Designing a minibinder against a DUF4258 protein from Nitrospirota

A surface that mixes oily side chains with polar backbone sets a binder two chemical tasks: cover the hydrophobic groups closely, and offer a hydrogen-bond partner to any polar group that loses its water. The site on this target, a DUF4258 domain-containing protein from Nitrospirota, is such a surface, built from strand, loop and helix, with an aspartate among its nonpolar residues. All structures and binding outcomes here are computed, and none should be taken as a laboratory measurement.

Target sequence: MEIDAIRTSISKGNFFVTDHALTEGFKDGISVADILHVIQTRKIIDQYPDRKWYLIYGHSADTTPVHVVVDFSAGRSVDIVTTYVPQQDQWIKSQIRKKESARQQGLS

Starting binder, 87 residues: MEISEEEREEAERLYREFQALMFKAKRPETALSINALLNLFYALLNGKSPEFFRRRARKHYRYLRKNEPEAYEIFRRFAEIFGVDLD

Folding the sequences together gives this model.
């Protein structure tokens, strides 16, 4: 499964975090530890087949819902592209993308 | 540059320790500085050209030397294995 390959890359230290993801994470109270814990313990809830991008849903240590977007296009390393708190105007139960939000999520 | 198997094992241990400090970072400047230096660590460990990352690394190791001595010491030991000039 793709998540197993992603977790293997993470455990080997073959991952990178964008400055954007770090900056936005700190603004939202999402630590790097939260990001990695979500990847290691939670399931992929959406994926973009043409670009090998995966959305993983979990919670921060203080129980805030968290989305982590990873890019696994390289196949040997994981790029953590962004992280954010899913907003209710864009997501149902933090997991189901509302139709218009798919064009507006930090994928553009 | 060739390093011994023992030096490589130590460098890989230092890499993981350095990443672990990013998990514990309380300030964004610390996390960003560790992240930038991890790119240099990765390039060196995988025999890739470090030049792009070395140029970007100067402000970050100086920040860590001043503000985060634990992280700085790990980076210093790693740089020593690969013969990387910190200045």
């Amino acid at each position: 499964m793709e998540i197993d390959a992603i977790r293997t890359s993470i455990s080997k230290g073959n991952f990178f975090v964008t400055d954007h993801a770090l900056t936005e994470g700190f603004k939202d109270g999402i630590s790097v530890a939260d990001i990695l814990h979500v990847i290691q313990t939670r399931k992929i809830i959406d994926q973009y087949p043409d670009r090998k991008w995966y959305l993983i849903y979990g919670h921060s240590a203080d129980t805030t819902p968290v989305h982590v977007v990873v890019d696994f296009s390289a196949g040997r390393s994981v790029d953590i592209v962004t992280t954010y708190v899913p907003q209710q105007d864009q997501w149902i139960k933090s997991q189901i993308r509302k139709k218009e939000s798919a064009r507006q999520q930090g994928l553009s | 540059m060739e390093i011994s198997e023992e030096e490589r094992e130590e460098a890989e241990r230092l890499y993981r320790e350095f990443q672990a400090l990013m998990f514990k970072a309380k300030r964004p400047e610390t996390a960003l500085s560790i992240n930038a230096l991890l790119n240099l660590f990765y390039a060196l460990l995988n025999g890739k050209s470090p030049e792009f990352f070395r140029r970007r690394a100067r402000k970050h190791y100086r920040y860590l030397r001043k503000n985060e001595p634990e992280a700085y010491e790990i980076f210093r030991r790693f740089a020593e294995i690969f013969g990387v000039d910190l200045d």

Two binder helices face the site. From the first, Gln19 hydrogen-bonds to the backbone of target Gly13, and Phe23 lies against target Phe15, Val32 and Leu36. From the second, Pro28 and Ala31 meet target Phe26, Leu32 meets target Asp19 and Leu22, Asn35 bonds to the backbone of target Val17, and Tyr42 rests on target Phe16. Mutations are always in the binder, and each candidate is made from and compared with the template, the best design so far.

The first candidate has leucine in place of Pro28 and aspartate in place of Asn46, and is predicted to bind better. Proline, in the second helix, reaches only target Phe26, whereas leucine also covers target Leu22 and Thr23. Position 46 has no lasting contact in either form, so the wider hydrophobic coverage is the likelier cause, though the mutations are not tested apart. Both enter the template.

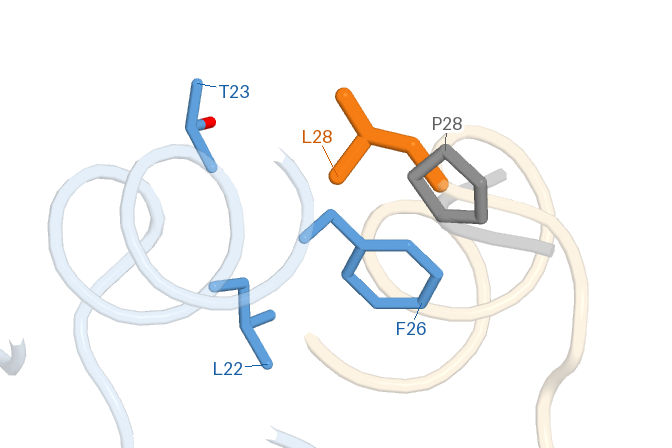
Leucine in place of Pro28 beside target Leu22, Thr23 and Phe26, with the old side chain gray, the new one orange and target residues blue. Only one of the repeated predictions is pictured each time, with dashes for its possible hydrogen bonds; a bond that most other predictions lack is treated as absent in the text.

With glycine in place of Phe23 and aspartate in place of Asn35, predicted binding is far worse, and no reliable complex emerges. Glycine removes the ring that covered target Phe15, Val32 and Leu36. In the template, Asn35 hydrogen-bonds to both the target's Val17 backbone and its Asp19. Aspartate lacks the amide donor and would bring like charges together, so either mutation could be responsible.

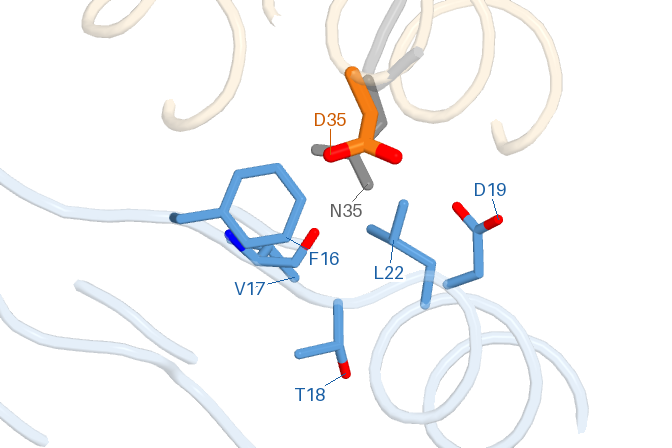
Aspartate in place of Asn35, with target Val17, Asp19 and Leu22.

Tyrosine in place of Gln19, together with proline in place of Leu28, is predicted to bind far worse. The binder's position becomes uncertain. The template's Gln19 bonds to the backbone of target Gly13 and Phe15, an arrangement a rigid phenol ring is unlikely to copy. Proline already formed an interface in the starting design, which casts more suspicion on the tyrosine.

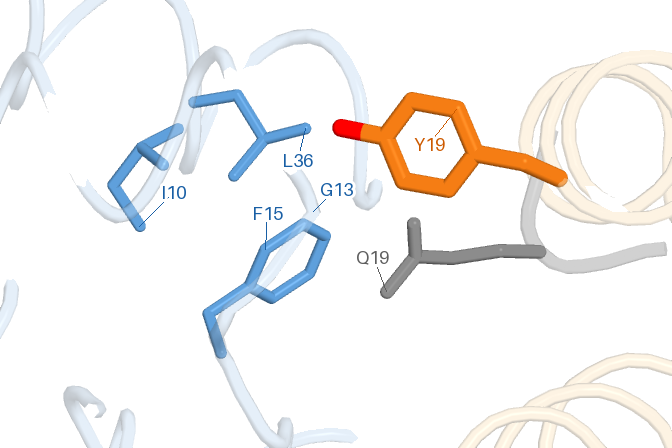
Tyrosine in place of Gln19, near target Gly13 and Phe15.

Next come methionine in place of Arg27 and leucine in place of Asn35, a pair predicted to bind much worse, with no dependable docking. Arg27, in the loop between the helices, only grazes target Phe26. Leucine is close to asparagine in size but cannot hydrogen-bond through its side chain, so leaving target Val17 and Asp19 without their partner is the more plausible cost.

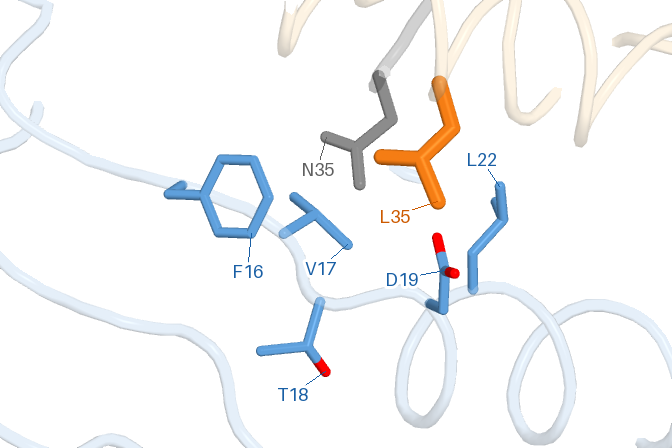
Leucine in place of Asn35, with target Val17, Asp19 and Leu22.

A candidate carrying lysine in place of Arg16 and phenylalanine in place of Leu32 is also predicted to bind far worse. Arg16, on the first helix, just brushes target Lys12, and lysine keeps its charge. Leu32 fits against target Asp19 and Leu22, where a broad ring may be too bulky, but the modelled complex is too uncertain to confirm a clash.

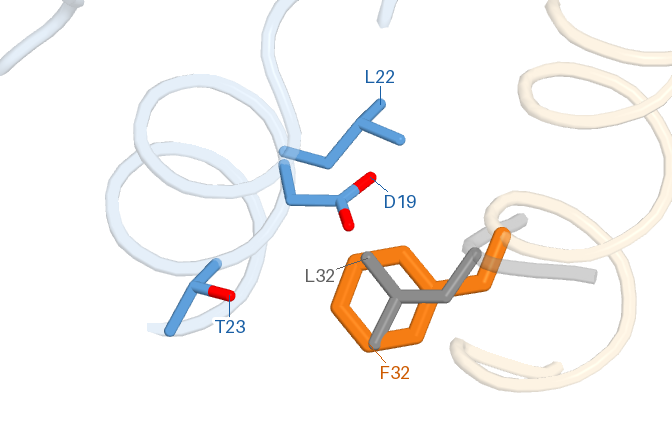
Phenylalanine in place of Leu32, near target Asp19, Leu22 and Thr23.

Glutamate in place of Tyr15 and tyrosine in place of Gln19 give far worse predicted binding and no settled placement. Tyr15 only skims target Gly13, Phe15 and Phe16 from the first helix. Tyrosine at 19 has now fared badly with two different partners, which strengthens the inference that the glutamine's backbone hydrogen bonds matter.

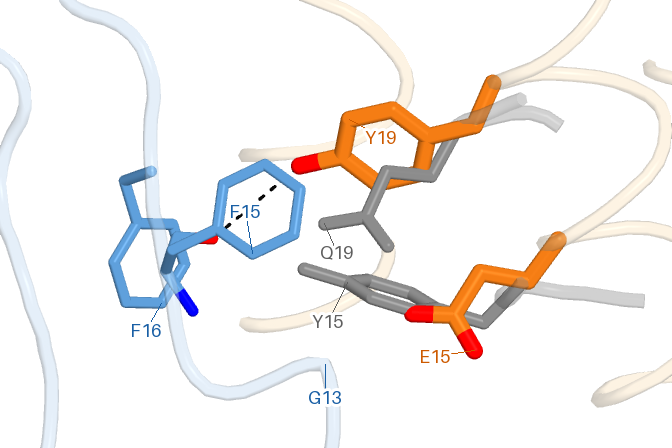
Tyrosine in place of Gln19 and glutamate in place of Tyr15, with target Gly13, Phe15 and Phe16.

When tyrosine in place of Met22 accompanies phenylalanine in place of Leu32, the design is predicted to bind far worse. Met22 extends from the first helix to target Val17 and Leu22, and the binder's Leu32 touches that same target leucine. Two stiff rings may crowd a space that suits aliphatic chains, although no trustworthy structure is available to show it.

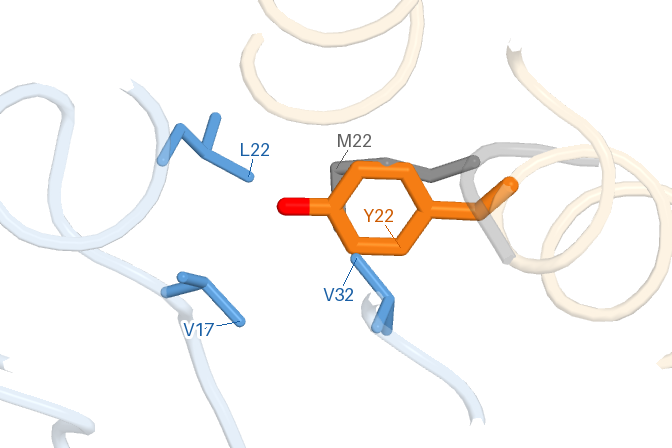
Tyrosine in place of Met22, near target Val17, Leu22 and Val32.

Pairing tyrosine in place of Met22 with glutamate in place of Ala31 makes predicted binding much worse, again without a well-defined complex. Ala31 tucks its methyl group against target Leu22 and Phe26, a poor setting for a long, charged side chain. Because the tyrosine is also suspect, the glutamate's share of the loss remains unknown.

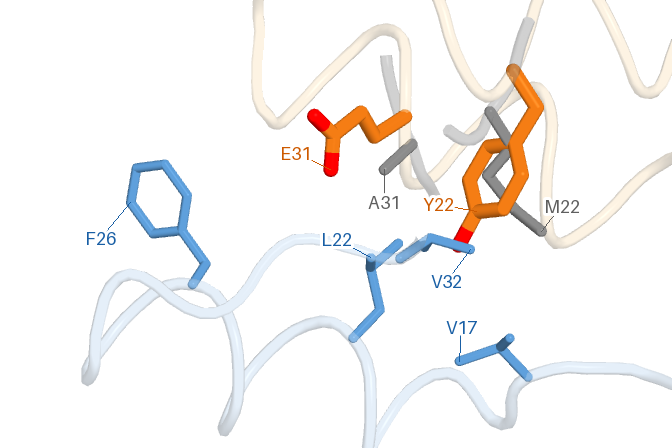
Tyrosine in place of Met22 and glutamate in place of Ala31, with target Val17, Leu22, Phe26 and Val32.

The candidate with methionine in place of Phe41 and serine in place of Asp85 is predicted to bind better. Position 41 is in the second helix and position 85 in a loop near the chain's end, and neither holds a persistent contact with the target before or after. The contacts therefore do not explain the gain. Both mutations join Leu28 and Asp46 in the template.

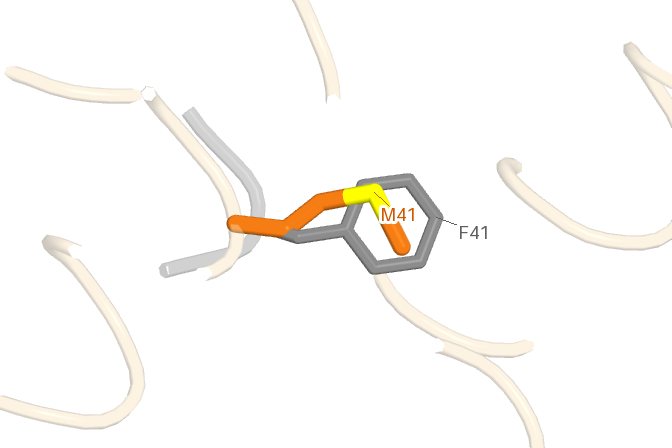
Methionine in place of Phe41, with no target residue near enough to be drawn.

Leucine in place of Gln19, combined with proline in place of Leu28, is predicted to bind far worse. Leucine still lies against target Phe15 but gives up the backbone bonds to Gly13 and Phe15. Proline retains only target Phe26, while the binder's Met22 loses target Val17 and its Ala31 loses target Leu22. Polar anchoring and hydrophobic coverage shrink together.

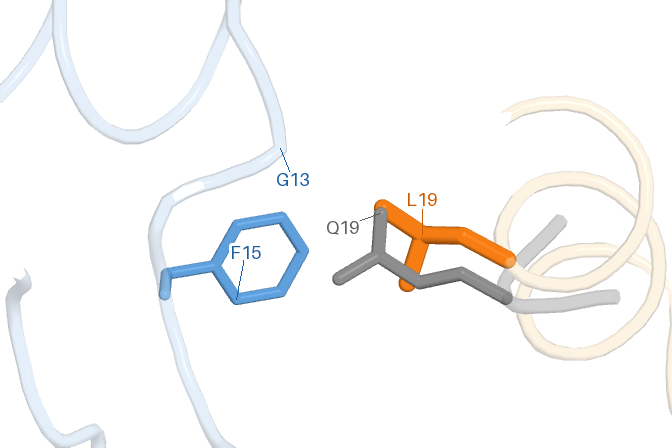
Leucine in place of Gln19, beside target Gly13 and Phe15.

With lysine in place of Arg27 and serine in place of Asn35, the design is predicted to bind about the same, and the template stays. Lysine grazes target Phe26 as arginine did. Serine keeps the bond to the target's Val17 backbone but lets go of Asp19 and Leu22. Elsewhere, binder Asn39 gains target Phe16 and binder Met22 loses target Leu22. This suggests that the backbone bond is the most important job of position 35, and that a small hydroxyl can do it.

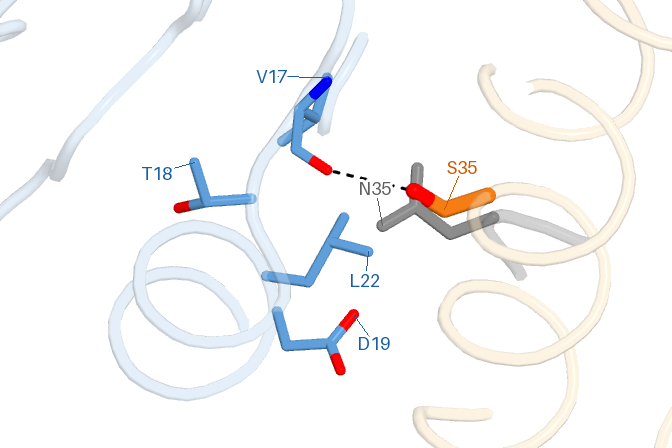
Serine in place of Asn35, with target Val17, Asp19 and Leu22.

Valine in place of Phe23 and serine in place of Tyr42 yield a candidate predicted to bind better. Valine gives up target Phe15, keeps Val32 and Leu36, and adds Ala33. Serine still touches target Phe16, while binder Met22 loses target Leu22. Smaller side chains may let the helices seat more comfortably, but neither mutation can be credited alone. Both are carried into the template.

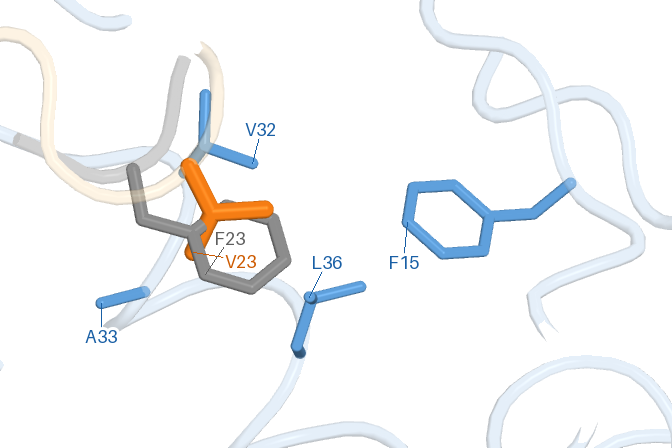
Valine in place of Phe23, among target Phe15, Val32, Ala33 and Leu36.

Predicted binding is worse with leucine in place of Tyr15 and isoleucine in place of Ala31. Position 15 loses its faint contact with target Gly13 and Phe16. Isoleucine meets target Leu22 and Phe26 just as alanine did, yet binder Leu28 comes away from target Leu22 and Thr23, and binder Met22 from target Val17. The extra bulk at 31 may prop the surfaces apart.

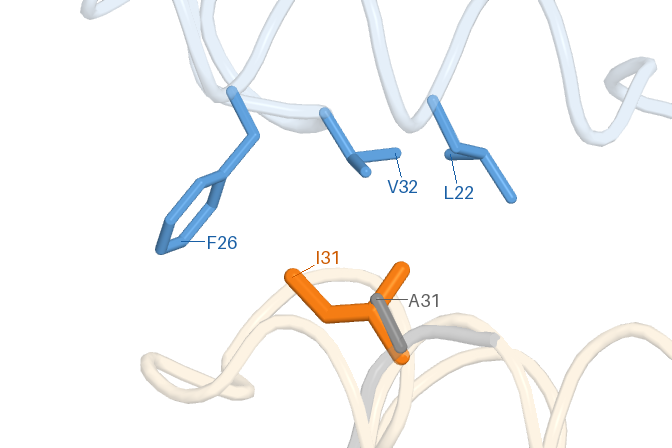
Isoleucine in place of Ala31, near target Leu22, Phe26 and Val32.

A candidate with tryptophan in place of Tyr15 and glutamate in place of Gln19 is predicted to bind far worse. Tryptophan only brushes target Gly13. Glutamate has glutamine's shape and stays against target Phe15, but the backbone bonds to Gly13 and Phe15 disappear. A carboxylate cannot donate to a backbone carbonyl, so the amide's chemistry probably matters as well as its size.

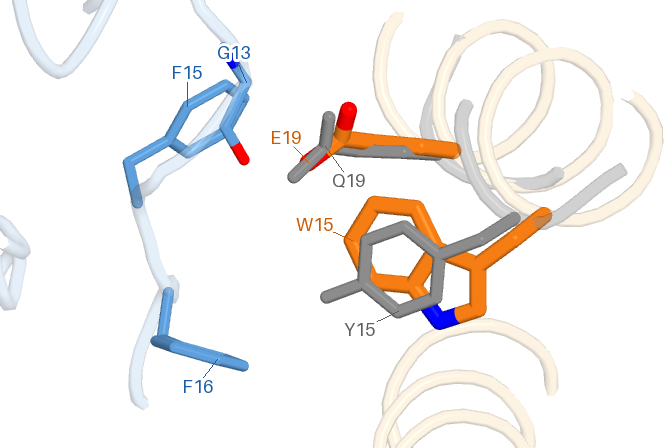
Glutamate in place of Gln19 and tryptophan in place of Tyr15, with target Gly13, Phe15 and Phe16.

Asparagine in place of Met22 plus glutamine in place of Asn35 is predicted to bind much worse. Methionine lies against target Val17 and Val32 in this template, while the shorter, polar asparagine scarcely reaches Val32. Glutamine keeps the target Val17 backbone bond and touches Val17 and Leu22, but loses Asp19. Since the serine candidate tolerated losing Asp19, the likelier causes are the missing hydrophobic contact at 22 or the added length at 35.

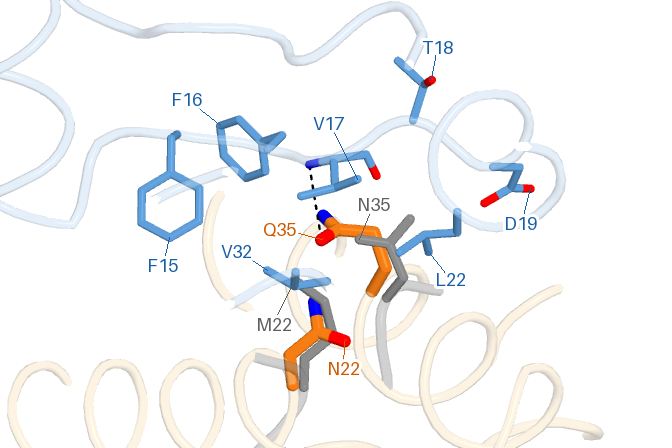
Glutamine in place of Asn35 and asparagine in place of Met22, with target Val17, Asp19, Leu22 and Val32.

For tryptophan in place of Arg27 with isoleucine in place of Asn35, the prediction is far worse binding. Tryptophan remains at the fringe of target Phe26. Isoleucine sits against target Val17 and Leu22 without either of asparagine's hydrogen bonds, and binder Leu28 loses target Thr23. As with leucine at 35, nonpolar contact seems a poor substitute for pairing with the backbone.

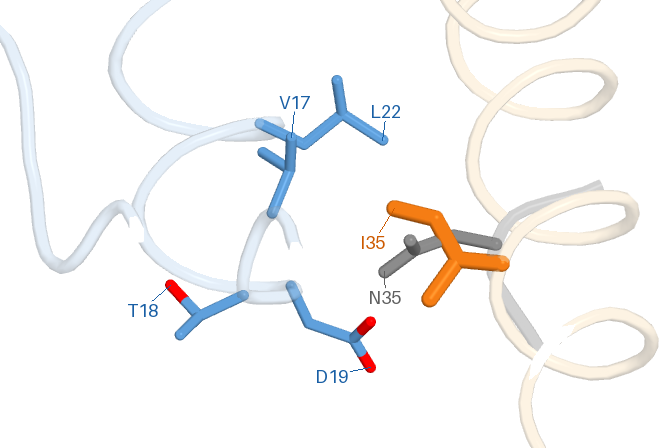
Isoleucine in place of Asn35, with target Val17, Asp19 and Leu22.

Phenylalanine in place of Lys26 and tryptophan in place of Leu28 are together predicted to bind worse. The new phenylalanine, in the binder's loop, skims the target's Phe26 just as lysine did. Tryptophan holds target Thr23 and Phe26 but misses Leu22. Binder Ala31 and Leu32 also lose that leucine, and binder Met22 loses target Val17, as though the large ring keeps its neighbors from settling.

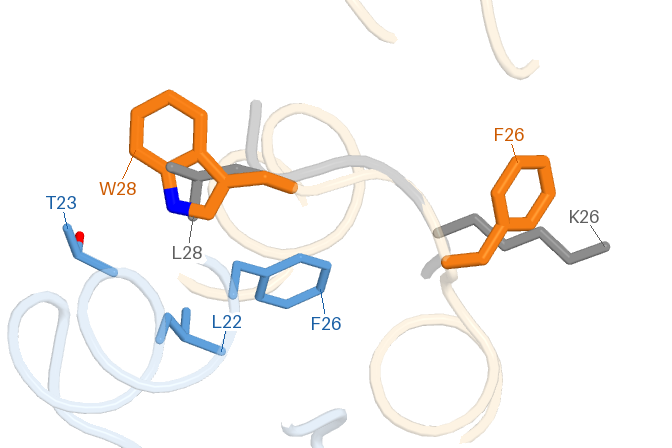
Tryptophan in place of Leu28 and phenylalanine in place of Lys26, with target Leu22, Thr23 and Phe26.

With asparagine in place of Gln19 and valine in place of Leu28, the candidate is predicted to bind far worse. Each side chain is one carbon shorter, and reach appears to be the problem. Asparagine loses the backbone bonds and hardly meets target Phe15, and valine contacts only target Phe26. Binder Asn35 and Asn39 take over target Phe16 from Ser42, evidently without making up the loss.

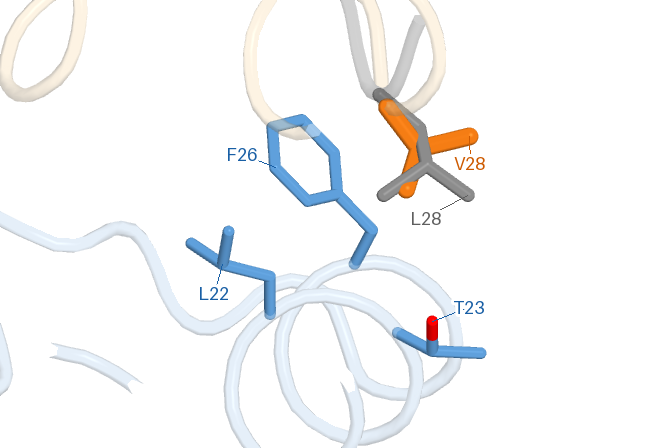
Valine in place of Leu28, beside target Leu22, Thr23 and Phe26.

Alanine in place of Val23 and tyrosine in place of Asn35 lead to far worse predicted binding, with no credible bound arrangement. Alanine would offer less to target Val32, Ala33 and Leu36. Tyrosine is probably too large to take asparagine's place by the target's Val17 backbone. The two effects cannot be separated.

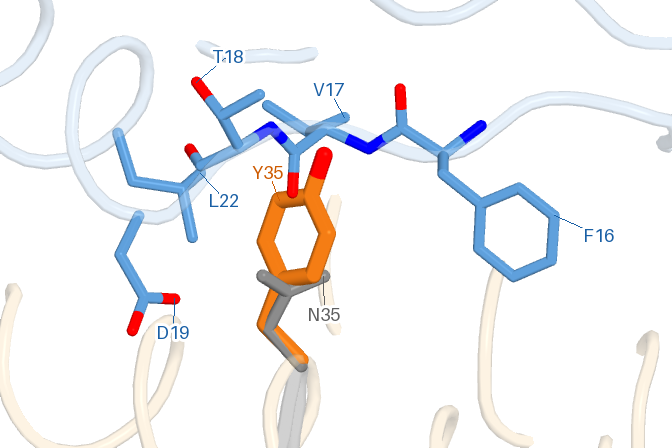
Tyrosine in place of Asn35, laid onto the template's pose, with target Val17, Asp19 and Leu22.

The best design overall is the template carrying Val23, Leu28, Met41, Ser42, Asp46 and Ser85. It is predicted to bind far better than the start, and its interface is modelled with confidence.

Final binder: MEISEEEREEAERLYREFQALMVKAKRLETALSINALLNLMSALLDGKSPEFFRRRARKHYRYLRKNEPEAYEIFRRFAEIFGVSLD

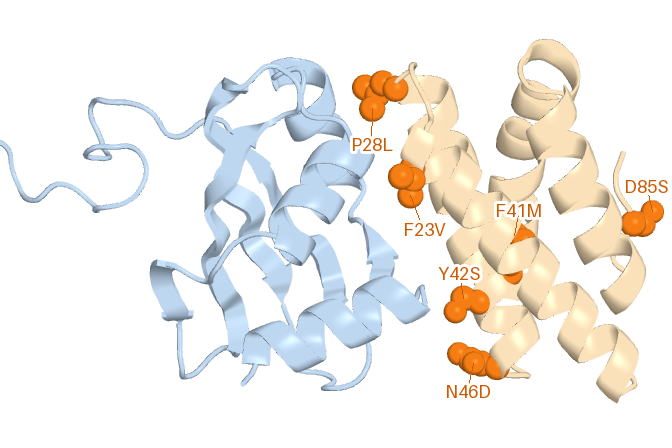
The whole final complex, with the target pale blue, the binder pale orange and side chains that differ from the start as orange spheres.

Every candidate changes two residues, so preferences at single positions are inferences. The predictions favor a binder that pairs with the target's exposed backbone through neutral polar side chains. Glutamine at 19 has the length and the amide to reach target Gly13 and Phe15. Asparagine at 35 bonds to target Val17 and Asp19, with serine a plausible alternative. The binder's Arg16 adds a bond to the backbone of target Lys12.

Around these anchors, the predictions favor aliphatic side chains of modest size: methionine at 22 for target Val17 and Val32, valine at 23 for target Val32, Ala33 and Leu36, and leucine at 28 across target Leu22, Thr23 and Phe26. Beside them, position 31 suits alanine and position 32 leucine, while serine at 42 suffices against target Phe16. The predictions argue against acidic, purely nonpolar or aromatic residues at 19 and 35, shortened side chains at 19 and 28, rings at 22, 28 and 32, added bulk at 31, and cutting position 23 down to alanine or glycine.